A protein surface built largely of β-strands poses a mixed chemical problem: its backbone needs hydrogen-bond partners, while oily and charged side chains lie close together. Such is the site here, on a putative ATP-dependent zinc protease domain-containing protein from Sphingomonadales. Every structure and every verdict on binding below comes from computation, and none from measurement.

The target sequence is: MPKRASAKPAPVAKKVGWLEHVDLPELGLVREKAKIDTGARTSSLHVDRIAPYVDANGQHRARITKYVRPPGERRKTVHWDVEIRDFRAVKSSNGAVEERAVIVTMLKLGNVTRKREFTLTNRKEMRYQILVGRKGLGKLFLVDPSAKFLLDHDVPAKAKDLSA

The starting minibinder, of 89 residues, is: QALTIRTSFRGYRFFLRLRRRSSGELEVEAESSDLDIEAEGEVINAAGTRVRRYRVRSKKSSLSFILYINAEGRYRIEFDDWWDKRRRQ

Predicted structure:
């Protein structure tokens, strides 16, 4: 019998629901709701303002403003200064083409933290302000469309009740 | 002694030349006739550095930006807010 070449089995992908809590730690966003959107290639993040600039080294950057409303708190404003990695044409669901700035930042989804691209959008009317697209999931997850917050299953329910 | 700012924004490429005059002053010129440049005086930036401010306008689009530049040729370009107004071309 020929000895099989050592093909490492693919890791078993962890399940995620259609809705999860994520962190964007470099942006100070903690335990934010994110829709898992397999219909999108690239993840997106709603922001309220983008002030683009070119710095002294010729790098494209932006000052970004986002309004956040922590549970039980008044709305507050956070500011970031980040590199713009790219300007990308994106087709919306209604067929319109929109140019978006793209940033790269850490996405923590469950125990997995990776640098991911996010297109920046202004869609305050959207129910979920963070969408994790196929590139945001990578090869690390399988999506269960009938479940949500699967990655919270190790957190006791009593502890979740105290997080407010 | 001539320096060139070569960059782009949202599909538009910009070419500005920085020329040092015999007086030692740094002058900003458009490399092409597509850009209008208006000097807006001098300011002190957040780092305490004296910089000259220029408004630069494209003749071919609605694009407009502010150039800040010091005597050594270090610069910063500030564009309008991304969504301040939606524009059609």
């Amino acid at each position: 019998m020929p000895k099989r070449a050592s093909a490492k089995p693919a890791p078993v992908a962890k399940k995620v629901g259609w809705l999860e809590h994520v962190d964007l730690p470099e942006l100070g966003l903690v335990r934010e709701k994110a829709k898992i959107d397999t219909g999108a290639r690239t993840s997106s993040l709603h922001v309220d303002r983008i002030a683009p600039y070119v710095d002294a080294n010729g790098q494209h950057r932006a000052r970004i403003t986002k309004y956040v409303r922590p549970p039980g708190e008044r709305r507050k404003t956070v500011h970031w200064d980040v590199e713009i990695r790219d300007f990308r044409a994106v087709k919306s669901s209604n067929g319109a083409v929109e140019e978006r700035a793209v940033i790269v930042t850490m996405l923590k989804l469950g125990n997995v933290t990776r640098k991911r691209e996010f297109t920046l959008t202004n869609r305050k009317e959207m129910r979920y302000q963070i969408l994790v697209g196929r590139k945001g999931l990578g090869k690390l997850f399988l999506v269960d469309p009938s479940a949500k917050f699967l990655l919270d299953h190790d957190v006791p329910a009593k502890a979740k009740d105290l997080s407010a | 002694q001539a320096l060139t700012i070569r960059t782009s924004f949202r599909g538009y490429r910009f070419f500005l030349r920085l020329r040092r005059r015999s007086s030692g002053e740094l002058e900003v010129e458009a490399e092409s006739s597509d850009l209008d440049i208006e000097a807006e005086g001098e300011v002190i930036n957040a780092a305490g550095t004296r910089v000259r401010r220029y408004r630069v306008r494209s003749k071919k689009s609605s694009l407009s930006f502010i150039l800040y530049i010091n005597a050594e040729g270090r610069y910063r370009i500030e564009f309008d807010d991304w969504w301040d107004k939606r524009r059609r071309q």

Each candidate is compared with the template, the best design so far, which changes only when a candidate beats it. Replaced residues belong to the binder, and the residues they touch belong to the target.

What does R10->Y + W82->V do? Both sit in loops: R10 rests on F87 and forms a salt bridge with E99, while W82 shares a backbone hydrogen bond with I50 and covers I50, P52, F87 and E99 through A101. Predicted affinity falls sharply, and no reliable binding arrangement emerges. The lost charge pair, valine's short reach, or both could be responsible.

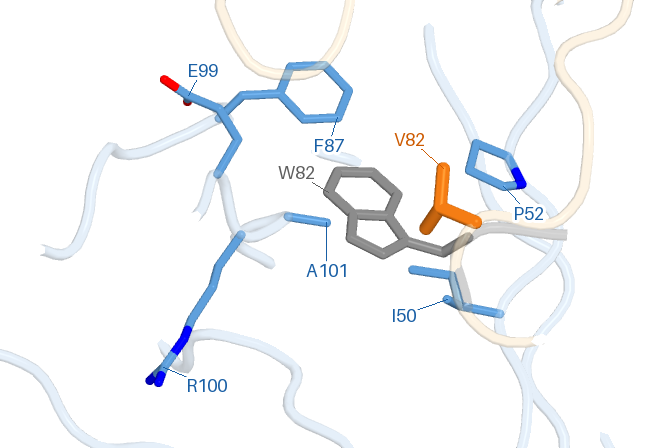
W82->V near target I50, P52 and F87, with the old side chain gray, the new one orange and target residues blue. Throughout, dashed lines are the polar contacts of just the one model drawn; the text goes by what most predictions agree on, which may be fewer bonds.

How about R10->M + F79->Y? F79, in the binder's seventh strand, pairs its backbone with P52 and lies against P52, Y53 and V54. The pair is predicted to impair binding severely, leaving the binder's position uncertain. Methionine cannot form the E99 salt bridge, and tyrosine may bring a hydroxyl into a snug nonpolar contact.

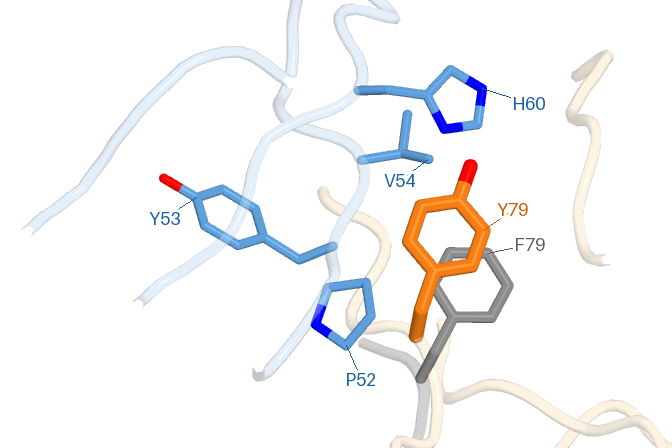
F79->Y, overlaid on the template's pose, with target P52, Y53, V54 and H60.

And R10->K + F79->Y, with a positive charge still in the position facing E99? This too is predicted to be strongly deleterious, with no convincing complex. Suspicion falls on the shared tyrosine, though lysine may also be a poor substitute for arginine's broad, flat tip.

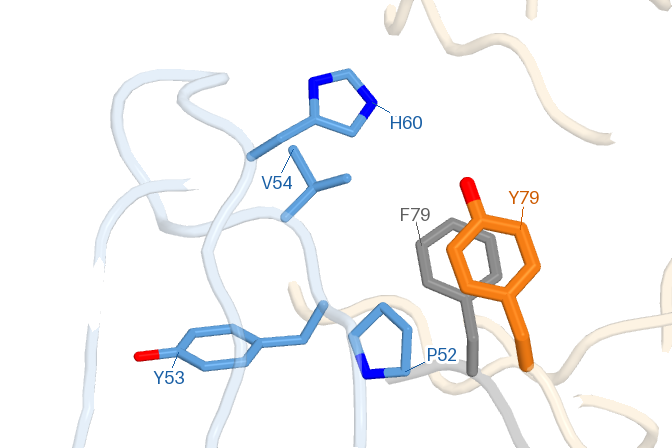
F79->Y with target P52, Y53, V54 and H60.

What follows from Y75->F + E78->K, both in the seventh strand? Y75 makes a backbone hydrogen bond with A56, and E78 a salt bridge with R63. Predicted affinity falls. F75 keeps the backbone bond, but K78 only grazes P52 and Y53. Charge reversal is the likelier cause, since it trades attraction to R63 for possible repulsion.

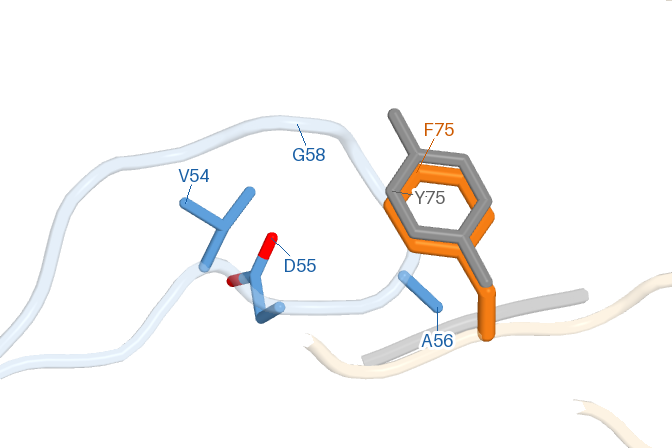
Y75->F with target V54, D55, A56 and G58.

Where does F9->D + R10->Q lead? F9, in the first strand, nestles against P52 and F87, beside R10's link to E99. The change is predicted to impair binding greatly, and the model cannot place the binder with confidence. Aspartate probably suits those nonpolar rings badly, and glutamine lacks a charge to offer E99.

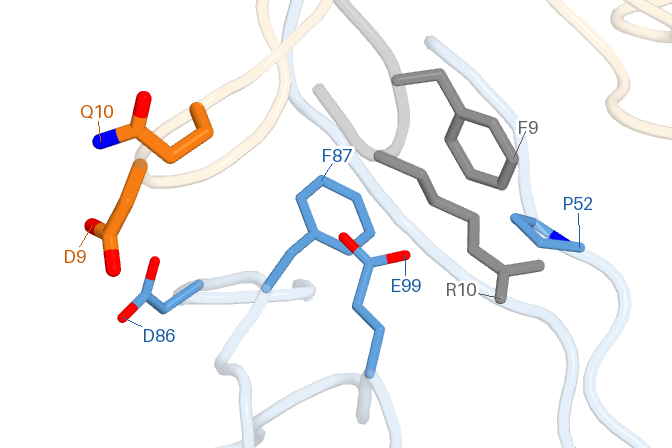
F9->D + R10->Q, overlaid on the template's pose, with target P52, D86, F87 and E99.

What of T7->V + R74->E? T7, in the first strand, hydrogen-bonds to H60, and R74, in the seventh, just brushes A56 and N57. A steep fall in affinity is predicted, with no dependable interface. Valine has threonine's shape without its hydroxyl, which may matter at H60, but the charge reversal could also contribute.

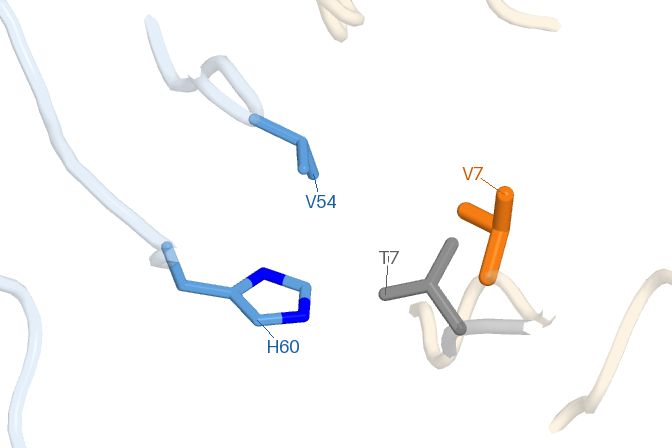
T7->V, overlaid on the template's pose, with target V54 and H60.

How does F9->Y + F79->M fare, altering two rings that meet the target's P52? It is predicted to be highly deleterious, and the docking becomes uncertain. Flexible methionine may fail to reproduce a flat ring's fit along P52, Y53 and V54, though this candidate alone cannot separate the replacements.

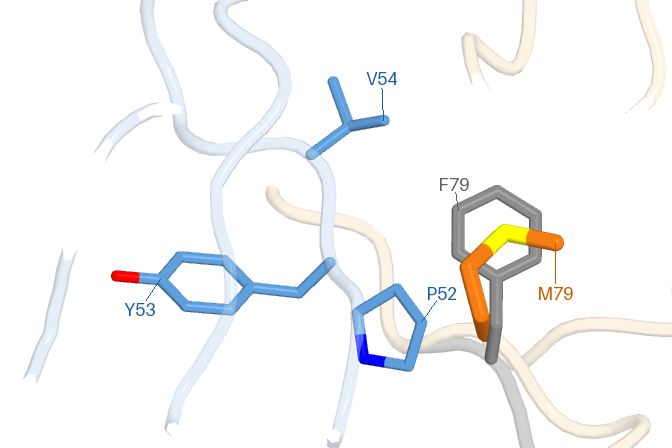
F79->M, overlaid on the template's pose, with target P52, Y53 and V54.

What about F9->Y + W82->L, where both old rings touch P52 and F87? This pair is predicted to improve binding and becomes the template. Y9 retains both contacts, while L82 keeps the backbone bond to I50 and packs against just I50 and F87. Leucine may fit there more comfortably than tryptophan while reaching farther than valine, but neither replacement can claim the gain alone. The result also points to M79 as the previous candidate's problem.

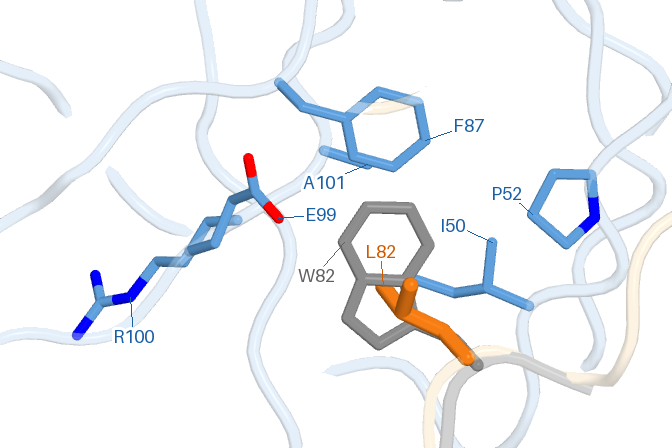
W82->L with target I50, P52, F87, E99, R100 and A101.

What happens with R52->F + W83->F? The binder's R52, in its fifth strand, has no lasting target contact, while loop residue W83 spreads over V47 through I50, T121 and N122. Predicted affinity drops. F52 stays clear of the target, and F83 touches the same residues as tryptophan. The binder's D81 gains packing against R49 and a hydrogen bond to the I50 backbone, while L82 loses F87. These shifts do not clearly explain the decline.

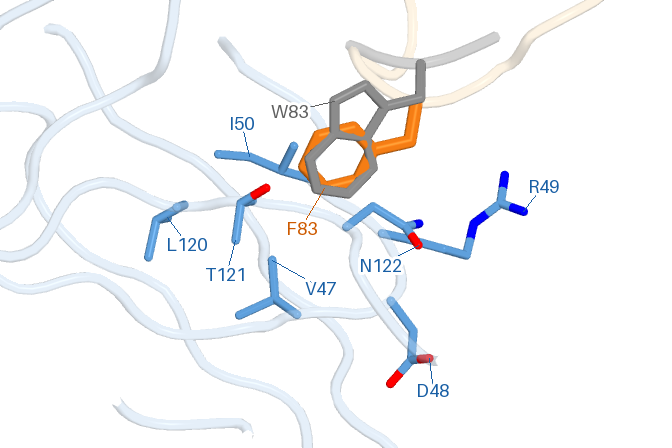
W83->F with target V47 through I50 and L120 through N122.

What comes of F79->R + W83->N, at the rings lying over P52 through V54 and V47 through I50? Binding is predicted to suffer badly, and no trustworthy pose remains. Two polar side chains probably cannot make up for the nonpolar surface the rings bury.

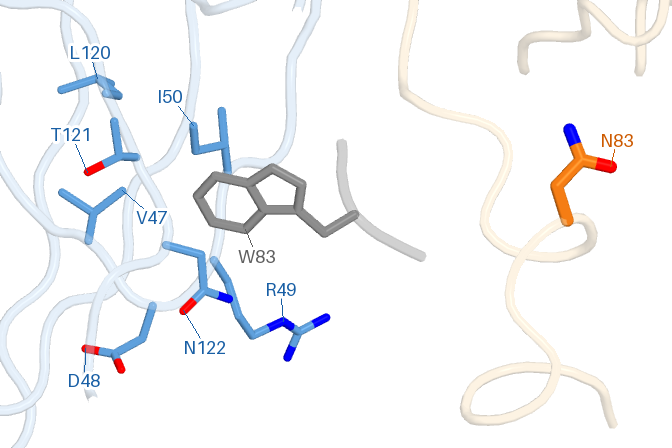
W83->N, overlaid on the template's pose, with target V47 through I50 and L120 through N122.

And Y9->L + W83->D, replacing the ring against P52 and F87 and the one around R49? Predicted affinity plunges, with the binder's placement unresolved. Aspartate might pair with R49, but it also lands near D48 and covers little surface. Leucine may add to the loss.

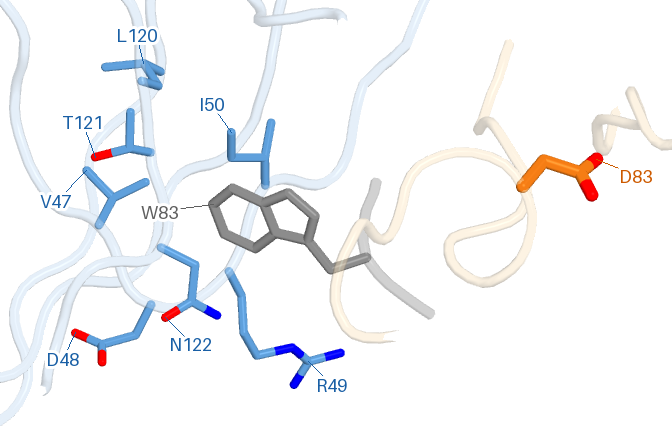
W83->D, overlaid on the template's pose, with target V47 through I50 and L120 through N122.

What is the effect of R76->L + F79->L? Both seventh-strand residues lean on Y53, and R76 also sits near the like-charged R63. The pair is predicted to be very deleterious, yielding no credible complex. Any relief from repulsion is apparently outweighed, perhaps because leucines cover the strand around Y53 less well.

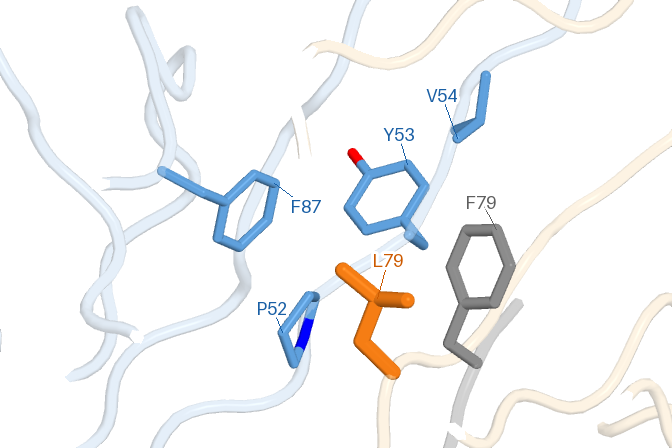
F79->L with target P52, Y53, V54 and F87.

How does the target receive Y9->K + D81->L? Y9 lies on P52 and F87, and loop residue D81 forms a salt bridge with R49 in this template. A large loss of affinity is predicted, without a well-defined binding mode. Putting a charge against nonpolar rings and removing one from an ion pair could each be costly.

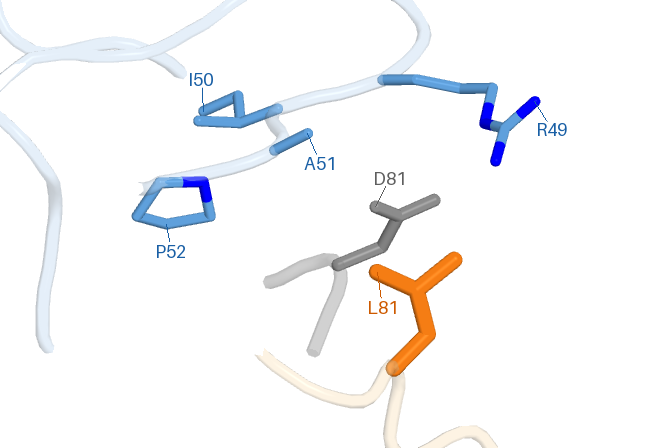
D81->L, overlaid on the template's pose, with target R49, I50, A51 and P52.

What do I77->L + F79->W bring? I77 pairs its backbone with V54 and packs against it, as F79 also does with P52. They are predicted to impair binding heavily, and the interface cannot be modelled with confidence. Leucine favors strands less than isoleucine does, and tryptophan may be too bulky, so oiliness alone seems insufficient.

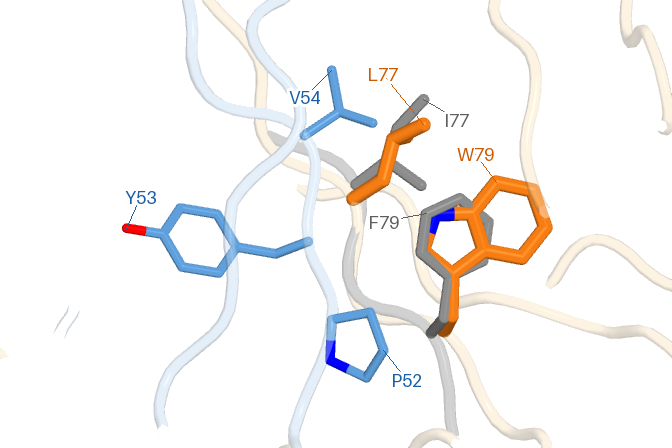
I77->L + F79->W, overlaid on the template's pose, with target P52, Y53 and V54.

What about R10->P + E78->Y, at the partners of E99 and R63? Predicted affinity falls a long way, and the binder finds no settled position. Neither new residue can form a salt bridge, and proline may also distort its loop.

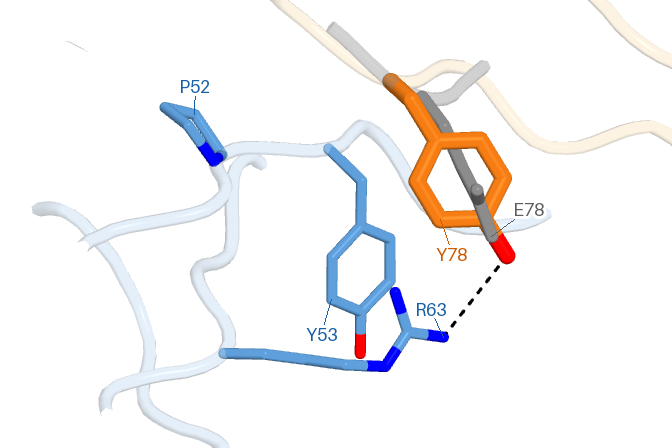
E78->Y with target P52, Y53 and R63.

How does Y75->P + D80->P turn out? Y75 bonds to A56 through its backbone, and loop residue D80 only skims P52. The pair is predicted to be beneficial and becomes the template. P75 keeps the A56 bond, presumably through its carbonyl, and P80 lightly touches I50 and P52. The binder's R74 now packs against A56 and hydrogen-bonds to N57. The prolines may steady the two ends of the pairing strand, though their separate effects are unknown.

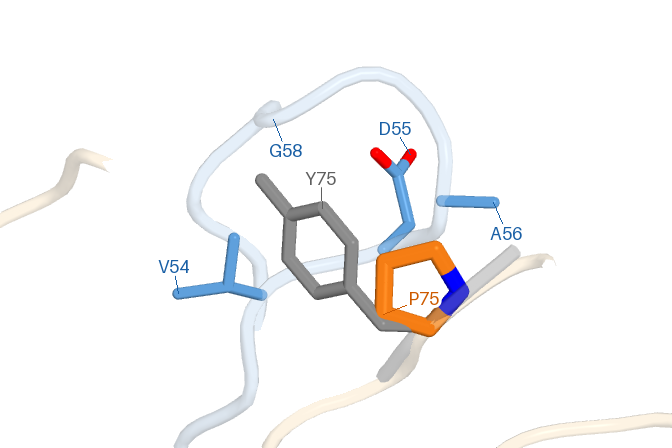
Y75->P with target V54, D55, A56 and G58.

What does Q1->M + W83->F change? Q1, at the binder's tip, has no steady partner, and W83 now reaches L120 as well as its earlier neighbors. The pair is predicted to be about neutral, so the template stands. M1 makes no lasting contact, and F83 loses only L120, while the binder's D81 gains contacts with R49 and the I50 backbone. Phenylalanine thus seems tolerable here, and the earlier decline may reflect R52->F or the different template.

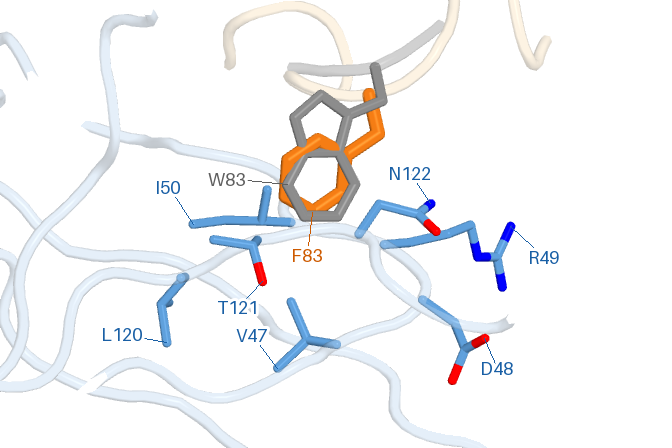
W83->F with target V47 through I50 and L120 through N122.

The best design overall carries F9->Y + Y75->P + D80->P + W82->L. It has a confidently modelled interface and is predicted to bind far better than the start.

Its sequence is: QALTIRTSYRGYRFFLRLRRRSSGELEVEAESSDLDIEAEGEVINAAGTRVRRYRVRSKKSSLSFILYINAEGRPRIEFPDLWDKRRRQ

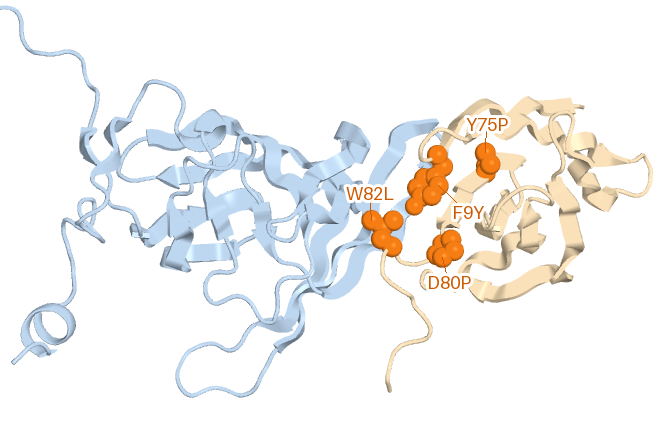
The final complex, with the target pale blue, the binder pale orange and side chains that differ from the start as orange spheres.

For this target, the predictions favor a binder whose backbone pairs with A56, V54, P52 and I50 through positions 75, 77, 79 and 82. Along that segment they favor isoleucine at 77, phenylalanine at 79, leucine at 82 and prolines at 75 and 80. Aromatic rings suit position 9, against the target's P52 and F87, and position 83, over V47 through I50. The favored polar pairs join the binder's R10, E78 and T7 to the target's E99, R63 and H60, respectively.

Because replacements always come in pairs, these preferences remain inferences. The predictions argue against removing those polar partners, putting charged or small polar residues at 9 or 83, and altering F79, where every candidate with a substitute is predicted to bind far worse.